# An antibody against a BolA-like protein: heavy-chain and light-chain contacts

The target is a BolA-like protein from Apicomplexa, possibly one domain of it: MVRAVVEEKIRSALSPTILKLIDKSGGCGAAFDAVIVSSLFEGKSLLDRHRLVNSALSEEMDKIHAFSMKCHTPKEWEEKNKNE

The starting antibody, with heavy-chain and light-chain variable domains each numbered sequentially from their first residue: VH: QVQLVQSGGEVKKPGASVKVSCKASGYTFSMGIFSWVRQAPGQGLEWMGWIAHSMSDANYEQKFQGRVTMTTDTSTGTAYMELRSLTSDDTAVYYCARDVLGPPDALRLFVMAVWGQGTTVTVSS VL: DIQLTQSPDSLAVSLGERATINCKSSQSLYSSTFKKDSLAWYQQKPGQPPKLLIYWASNRVSGVPDRFSGSGSGTDFTLTISSLQAEDVAVYYCQQDLGDYTTFGGGTKVDIK

Predicted structure:
């Protein structure tokens, strides 16, 4: 329920080419790990990327106790996977 | 309402390390960014770095690169700053600060909105 | 690194009079991502941590008195205290967070004349 809303809001705001979203709270929607790959992160600082995601999820903040994320451009994601 | 409570003051000898903790009480969202700022006696504010809860998102001011490590423990809502190889020039009050979203108009990102009380670190021979 | 220069270093203003503090940036603080200038103002009283007053150059934090206002854009910014009160005696700092590295201005001490 909270997971579905979080997923939709990230997709709507950031149009990610890859979105991996794991509920770490056993389905309660209280804790998430995310990997977000979007071309909208191109040319943006790490701080701005976090700000963009935070802005997209502003209405869900009071329901989420923990949110971890990695925010990559498609190029950064390709380089990360090539070196692994 | 978020409050940041820091560990107590410390007296250290040159060459030692110090690790300051910063616990967020009333913590409601882990996407926050913890910043560390120090202030030497009678001086201005000096930014040391920030850390986000994501594992790849710590940035240190160049002056501290190699001497500082910032970490978080999301299960307790606690941030840590460790400064190594202390000299008397490191005598300062060390603050943690966090960006938080306040009222509805704060759906935008904020700078250091909430500050801890400060931790005095004195380095003396 | 983005450098912030505050002026003056100190000023003395009569109670009820206007105090004006300037902050100049070595480069534009405008964020194209958020369409706002990434500049904040802090108040610090002796023995206390800094307190955020203004963010995004001109947005006043809830609970901060109306006499505090921020203005400016790009490289030139101003904090104005329209009618100085005794409780406003403090050091004021500007701060930018446009990129991944934050810098503070050198501070401006405000006293009552």

Every structure and every outcome below is a prediction model's reading of the interface; nothing here was measured in a laboratory.

## Heavy-chain CDR1 and CDR2, and light-chain Asp97

For phenylalanine in place of heavy-chain Ser30 (CDR1) together with leucine in place of light-chain Asp97 (CDR3), the model expected binding to hold, and the starting design remained the current lead. Ser30 had packed against target Ala66, its side chain hydrogen-bonding to the backbone of Phe67; Phe30 kept only the Ala66 contact. Asp97 had formed a salt bridge and a backbone hydrogen bond to target Arg51, and Leu97 had no steady partner. Phe30's larger apolar surface may have offset those losses, but the pair cannot be separated.

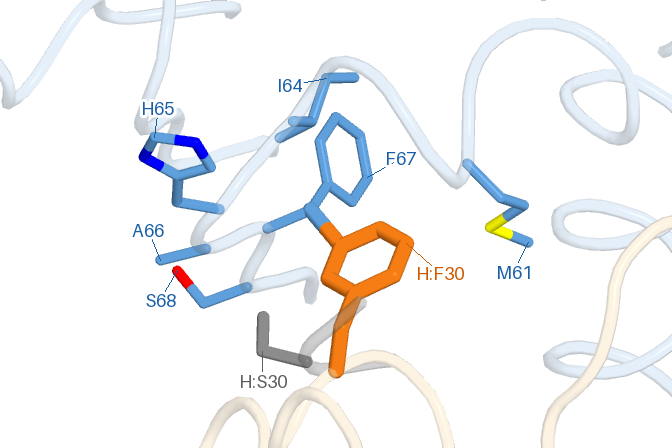
Heavy-chain phenylalanine (orange) in place of Ser30 (gray), with target residues Met61 to Ser68 in blue. Here and below, any dashes link polar atoms that lie close in one sampled model; some don't hold up in repeat predictions, and the text doesn't count them.

Glutamine in place of heavy-chain Ser56 and glutamate in place of heavy-chain Asp57, both in CDR2, were predicted to leave binding unchanged, so neither was carried forward. Ser56 had only approached target Lys70, whereas Gln56 hydrogen-bonded to it. Asp57 had sat near target Leu46, and Glu57 packed against it. Both mutations preserved the character of the side chain, polar in one case and acidic in the other, which may be why so little changed.

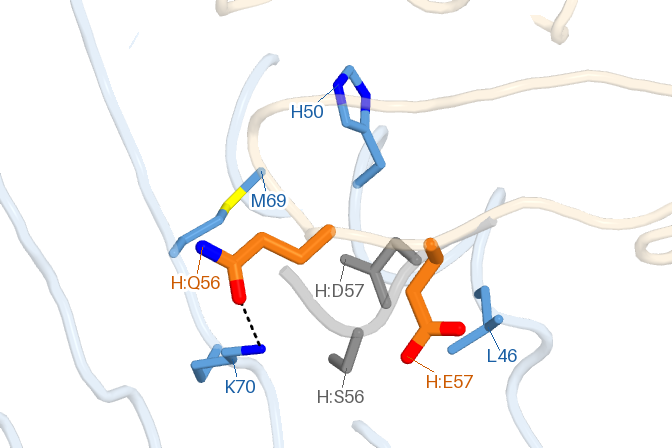
Heavy-chain glutamine in place of Ser56 and glutamate in place of Asp57, with target residues Leu46, His50, Met69 and Lys70.

## Light-chain CDR1 and CDR3

The candidate with histidine in place of heavy-chain Tyr27 and aspartate in place of light-chain Phe34, scored against the target, showed a large predicted loss in affinity and was dropped. Tyr27 had merely neared target His65, but Phe34, in CDR1, had packed across Asp48, Arg51 and Leu52. Neither new side chain could be placed with confidence. Losing Phe34's aromatic surface probably mattered, though the two mutations came together.

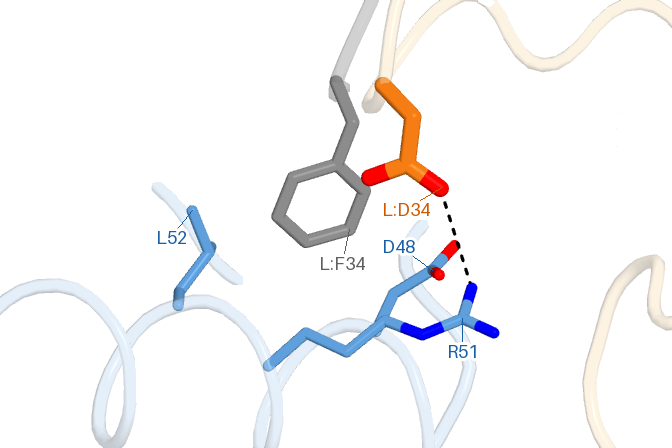
Light-chain aspartate in place of Phe34, with target residues Asp48, Arg51 and Leu52.

For aspartate in place of light-chain Phe34 again, now with tyrosine in place of light-chain Asp100 (CDR3), the model expected binding to fall far, and the current lead stood. Asp100 had packed on target Ser45 and Leu46 while its side chain hydrogen-bonded to the backbone of Leu46 and Leu47. The new residues again had no reliable placement. Tyrosine lacks aspartate's compact acid group, a likely handicap here, but Asp34 may have done much of the damage.

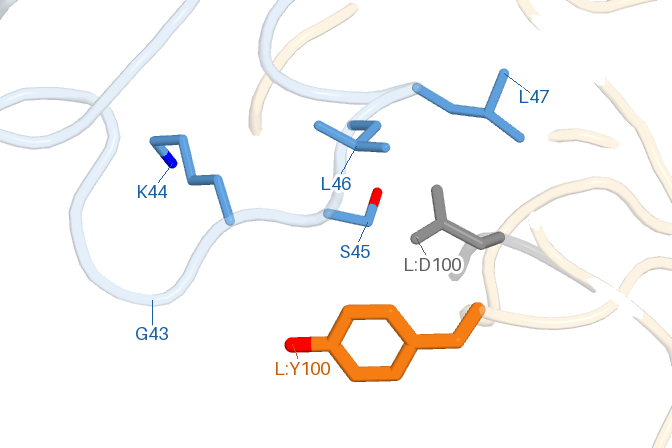
Light-chain tyrosine in place of Asp100, with target residues Gly43 to Leu47.

Glutamine in place of heavy-chain Ile33 (CDR1) with glutamate in place of light-chain Asp97 was predicted to weaken binding, and the pair was not kept. Gln33 still packed on target Leu47, as Ile33 had. Glu97 kept the salt bridge to Arg51 but lost the backbone hydrogen bond. Elsewhere, heavy-chain Ser30 lost its bond to Phe67, heavy-chain Leu101 its packing on Met61, and light-chain Asp100 its packing on Ser45. A polar amide probably suits Leu47 less well than isoleucine does, though the longer acid may share the blame.

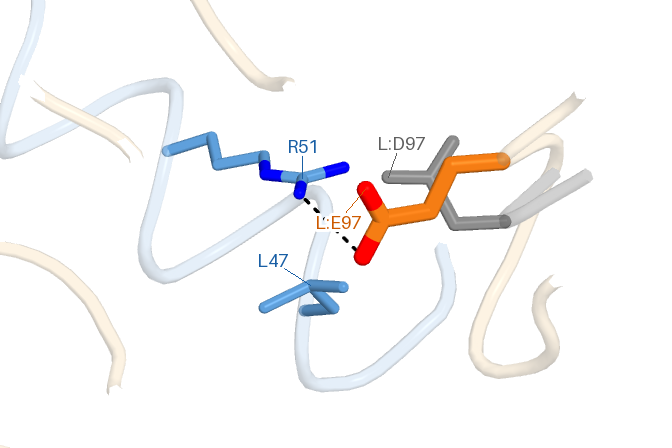
Light-chain glutamate in place of Asp97, with target residues Leu47 and Arg51.

## Heavy-chain CDR1 and CDR3

The candidate with phenylalanine in place of heavy-chain Met31 (CDR1) and tryptophan in place of light-chain Phe34, scored against the target, showed a predicted gain in affinity, and both mutations entered the current lead. Met31 had packed on target Asn54 and Phe67. Phe31 packed on Met61, Ile64 and Phe67, with backbone hydrogen bonds to His50 and Asn54. Trp34 kept Arg51 and Leu52, added Ser55, and hydrogen-bonded to Asp48. Larger aromatic surfaces on both chains plausibly helped, in unknown shares.

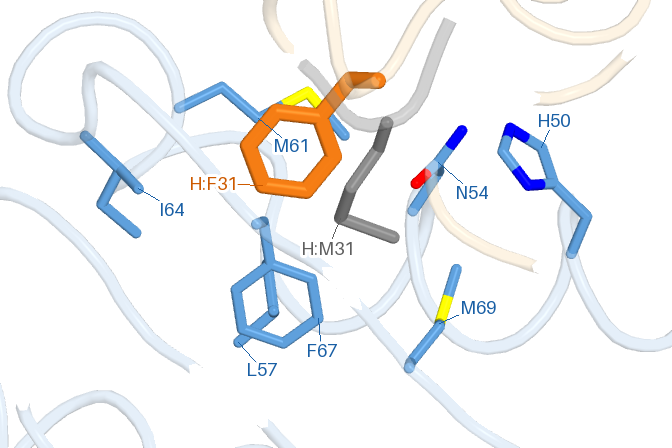
Heavy-chain phenylalanine in place of Met31, with target residues His50, Asn54, Leu57, Met61, Ile64, Phe67 and Met69.

For leucine in place of heavy-chain Pro104 (CDR3), the model expected binding to hold, and proline stayed. Neither residue had a steady target contact. Around them, heavy-chain Phe110 gained packing on target Leu47 and Arg51, while Leu109 lost a backbone hydrogen bond to Arg51 and Val111 its packing on Leu47. With no target partner at position 104, the swap probably had little to act on directly.

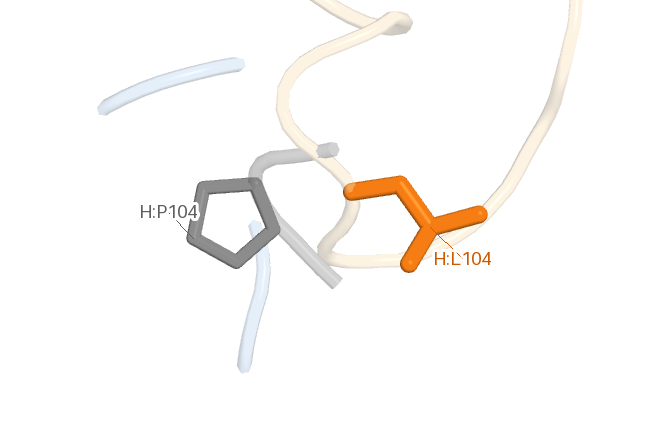
Heavy-chain leucine in place of Pro104, the old binder laid onto the new pose, with no target residue close enough to be drawn.

Serine in place of heavy-chain Thr28 (CDR1) with glycine in place of heavy-chain Ser54 (CDR2) was predicted to weaken binding, so the current lead was unchanged. Thr28's side chain had hydrogen-bonded to the backbone of target Met61 and Ile64 and packed on His65; Ser28 only hovered near His65. Ser54 had packed on Met69, paired with it backbone to backbone, and hydrogen-bonded to His50; Gly54 merely approached Ser68. Glycine has no side chain with which to replace those contacts, a probable part of the loss.

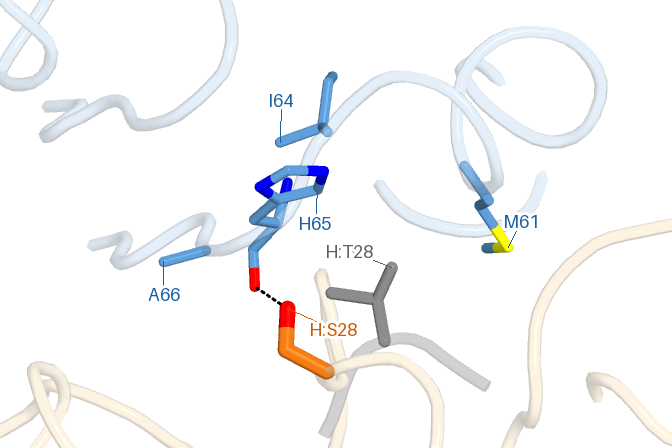
Heavy-chain serine in place of Thr28, with target residues Met61, Ile64, His65 and Ala66.

The candidate with the same serine in place of heavy-chain Thr28, now beside glycine in place of heavy-chain Ala106 (CDR3), showed a predicted gain in affinity when scored against the target. Both mutations were carried forward. This time Ser28 packed on Met61 and its side chain hydrogen-bonded to the backbone of Ile64. Position 106 had no steady contact before or after, while heavy-chain Ala52 gained packing on His50. Serine's retained hydroxyl may explain why it was tolerated, but the contacts do not account for the gain. The result does cast more suspicion on Gly54 in the previous candidate.

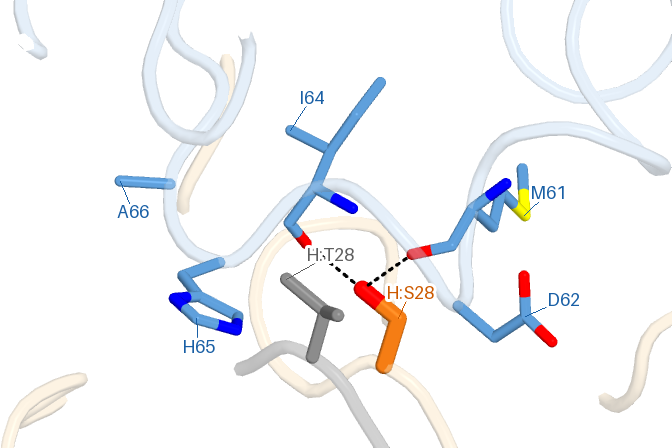
Heavy-chain serine in place of Thr28, with target residues Met61, Asp62, Ile64, His65 and Ala66.

For proline in place of heavy-chain Arg108 and asparagine in place of heavy-chain Phe110, both in CDR3, the model expected binding to rise, and both joined the current lead. Arg108 had packed on target Ser58, while Pro108 packed on Arg51. Position 110 only skirted Arg51 either way. Nearby, Leu101 gained Ser58, Gly106 gained a backbone hydrogen bond to Ser55, and light-chain Thr33 hydrogen-bonded to Asp48. Removing a positive charge from the neighborhood of Arg51 may have helped, though the mutations were not separated.

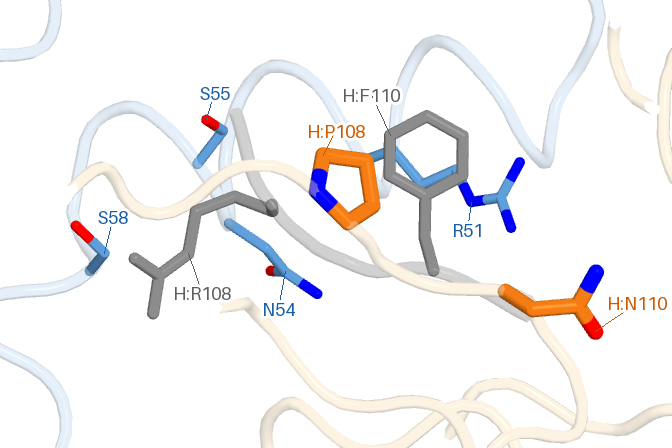
Heavy-chain proline in place of Arg108 and asparagine in place of Phe110, with target residues Arg51, Asn54, Ser55 and Ser58.

## Heavy-chain Ser55 and light-chain Ser31

Serine in place of heavy-chain Met55 (CDR2) was predicted to strengthen binding, and it was kept. Met55 had packed on target His50, Met69 and Cys71; Ser55 touched only His50, but also hydrogen-bonded to it. Heavy-chain Ser30 regained Phe67 and bonded through its side chain to the backbone of His65. Heavy-chain Ser54 gave up its own bond to His50. A small polar side chain probably suits His50 better than methionine does.

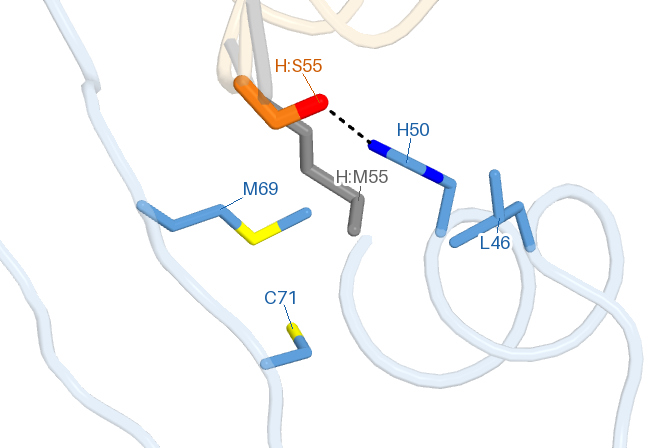
Heavy-chain serine in place of Met55, with target residues Leu46, His50, Met69 and Cys71.

The candidate with arginine in place of light-chain Ser31 (CDR1) and asparagine in place of light-chain Asp97, scored against the target, showed a large predicted loss in affinity, and neither mutation was kept. Arg31 formed a salt bridge with target Asp48, which Ser31 had only neared. Asn97 lost the salt bridge to Arg51, as expected of a neutral side chain, and this may have cost more than the new bridge returned. The whole pose shifted, and heavy-chain Ser28 and Ala52 lost Met61 and His50.

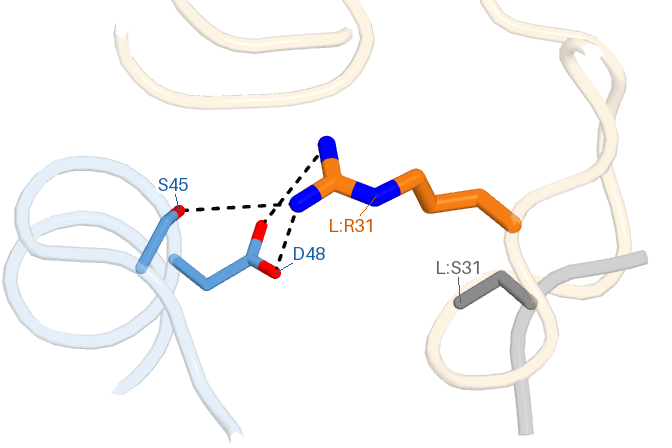
Light-chain arginine in place of Ser31, with target residues Ser45 and Asp48.

For tryptophan in place of heavy-chain Pro108 and lysine in place of light-chain Ser31, the model expected binding to fall far, and the current lead stood. Trp108 packed on target Asn54 as well as Arg51, and Lys31 made a salt bridge with Asp48. Yet heavy-chain Ser28, Ser30 and Ala52 lost Met61, Phe67 and His50. Tryptophan's bulk may have disturbed these neighbors, but Lys31 cannot be cleared.

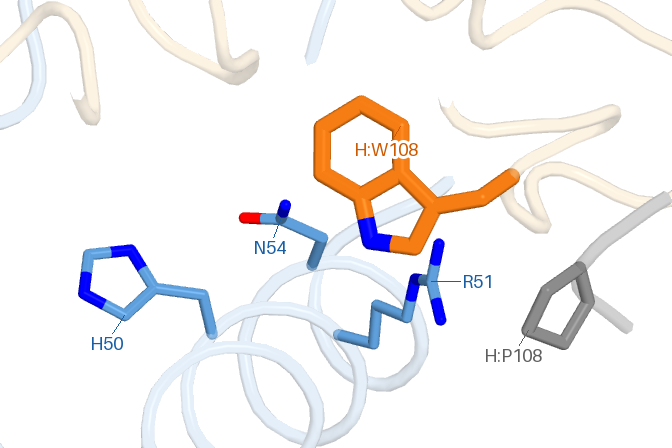
Heavy-chain tryptophan in place of Pro108, with target residues His50, Arg51 and Asn54.

Tryptophan in place of heavy-chain Ser55 was predicted to weaken binding greatly, and serine stayed. Trp55 kept the hydrogen bond to target His50 and packed on Leu46, Arg49, His50 and Cys71, more than Ser55 had touched. Meanwhile heavy-chain Ser30 and Ser54 both lost Phe67, and Asp57 lost His50. The large ring system probably crowded its surroundings.

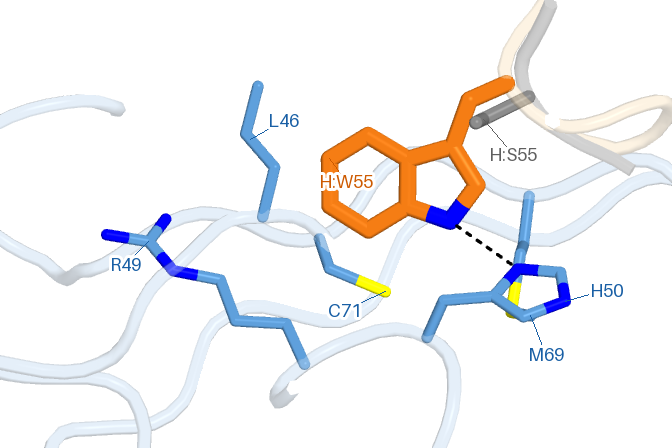
Heavy-chain tryptophan in place of Ser55, with target residues Leu46, Arg49, His50, Met69 and Cys71.

## Light-chain Asp100 and heavy-chain Ser54

The candidate with valine in place of light-chain Asp100, scored against the target, showed a large predicted loss in affinity and was set aside. Asp100's packing on target Ser45 and Leu46 vanished, as did its side-chain hydrogen bonds to the backbone of Leu46 and Leu47. Val100 found no steady contact, and the pose shifted. Valine's side chain cannot hydrogen-bond, which is the likeliest reason, and here no second mutation clouds the reading.

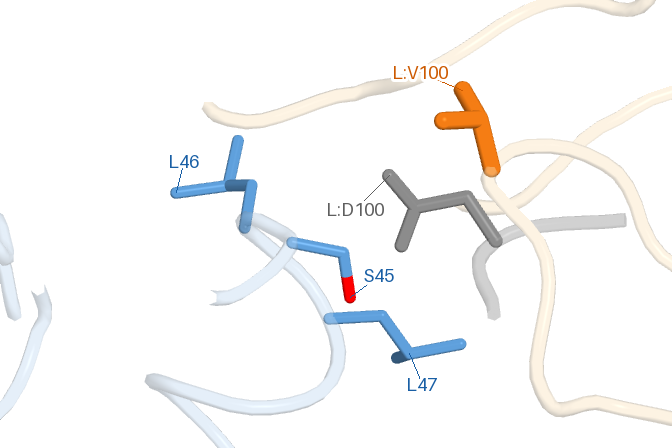
Light-chain valine in place of Asp100, with target residues Ser45, Leu46 and Leu47.

For methionine in place of heavy-chain Ser54, the model expected binding to fall far, so serine was retained. Met54 kept the backbone pairing with target Met69 and the packing on Phe67 and Met69, and it added His50. The contacts do not explain the drop; crowding by the longer side chain is one possibility.

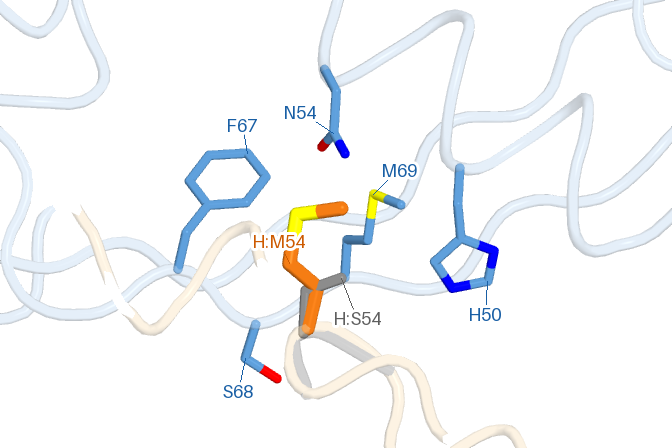
Heavy-chain methionine in place of Ser54, with target residues His50, Asn54, Phe67, Ser68 and Met69.

Glycine in place of heavy-chain Ser54 with valine in place of heavy-chain Leu101 (CDR3) was predicted to weaken binding greatly, and the current lead was kept. Gly54 lost Phe67 and Met69, retaining just a backbone hydrogen bond to target Ser68. Val101 held Met61 but lost Asn54 and Ser58. Two smaller side chains probably covered too little of the target, in proportions that cannot be assigned.

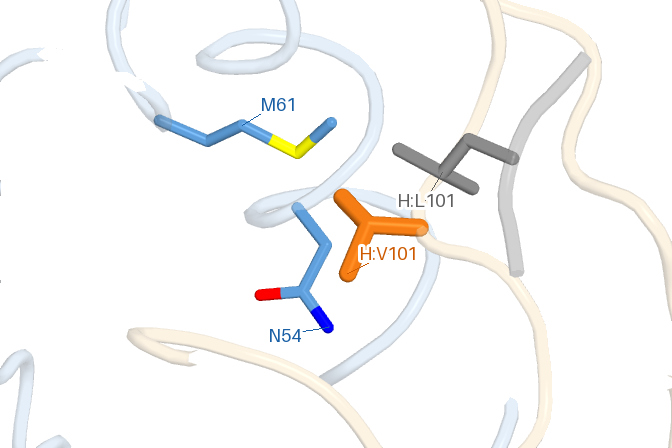
Heavy-chain valine in place of Leu101, the old binder laid onto the new pose, with target residues Asn54 and Met61.

The candidate with tyrosine in place of heavy-chain Asn110 and serine in place of light-chain Gly99 (CDR3), scored against the target, showed a large predicted loss in affinity, and neither mutation was adopted. Tyr110 stayed at the margin of target Arg51, just as Asn110 had. Ser99 remained near Leu47 but no longer Ser45, and light-chain Thr33 lost its packing on Asp48. These small changes do not explain so large a drop.

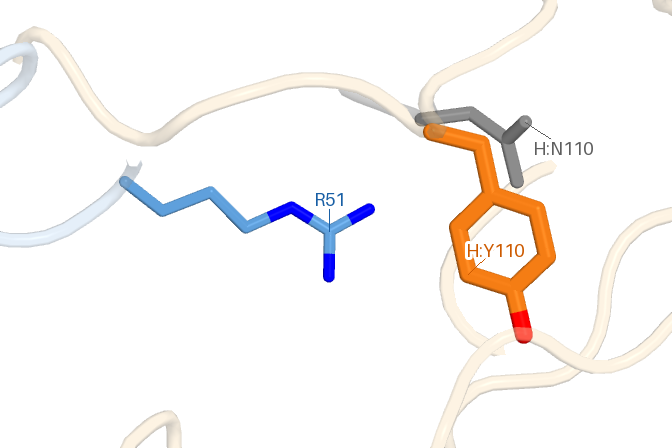
Heavy-chain tyrosine in place of Asn110, with target residue Arg51.

The best design overall was therefore the lead established by serine at heavy-chain position 55. It also carried heavy-chain Ser28, Phe31, Gly106, Pro108 and Asn110 and light-chain Trp34, and was predicted to bind far better than the start: VH: QVQLVQSGGEVKKPGASVKVSCKASGYSFSFGIFSWVRQAPGQGLEWMGWIAHSSSDANYEQKFQGRVTMTTDTSTGTAYMELRSLTSDDTAVYYCARDVLGPPDGLPLNVMAVWGQGTTVTVSS VL: DIQLTQSPDSLAVSLGERATINCKSSQSLYSSTWKKDSLAWYQQKPGQPPKLLIYWASNRVSGVPDRFSGSGSGTDFTLTISSLQAEDVAVYYCQQDLGDYTTFGGGTKVDIK

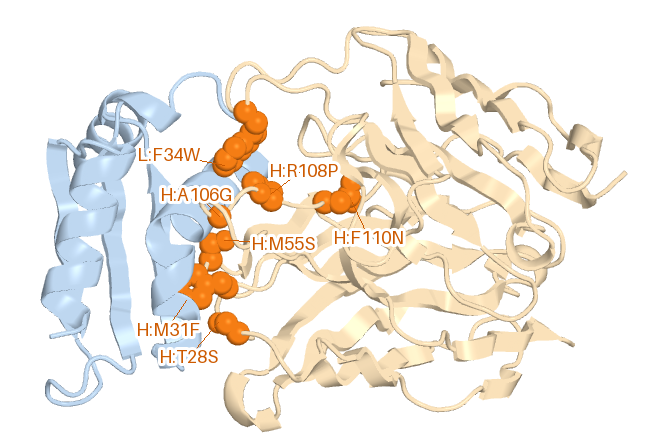
The whole final complex, target in pale blue and binder in pale orange, with side chains that differ from the start as orange spheres.

## What this target wants from a binder

The predictions favor an aromatic residue at heavy-chain position 31, set among target Asn54, Leu57, Met61, Ile64 and Phe67, and another at light-chain position 34, over Arg51 and Leu52 and within reach of Asp48. Those two arrived together, so their shares are unknown. Aspartate at light-chain position 34 is best avoided, since both candidates carrying it fell far.

The clearest single-mutation lessons favor small, polar side chains in heavy-chain CDR2. Serine at 55 was preferred to methionine and tryptophan beside His50, and serine at 54 to methionine beside Phe67 and Met69. Glycine at 54 also looks poor, though it was only tried in pairs. Extra packing did not rescue the bulky replacements.

At light-chain position 100, the predictions favor aspartate, whose side chain bonds to the backbone of Leu46 and Leu47. Light-chain Asp97, facing Arg51, looks worth keeping in the final design, but less certainly: leucine there was tolerated early on, alongside another mutation. Leucine at heavy-chain position 101 and isoleucine at 33 are reasonable apolar choices against Met61 and Leu47, again judged only from pairs. Basic residues at light-chain position 31 appeared only in candidates that fell far, despite their salt bridges to Asp48, so a new charge contact alone is no assurance of better predicted binding.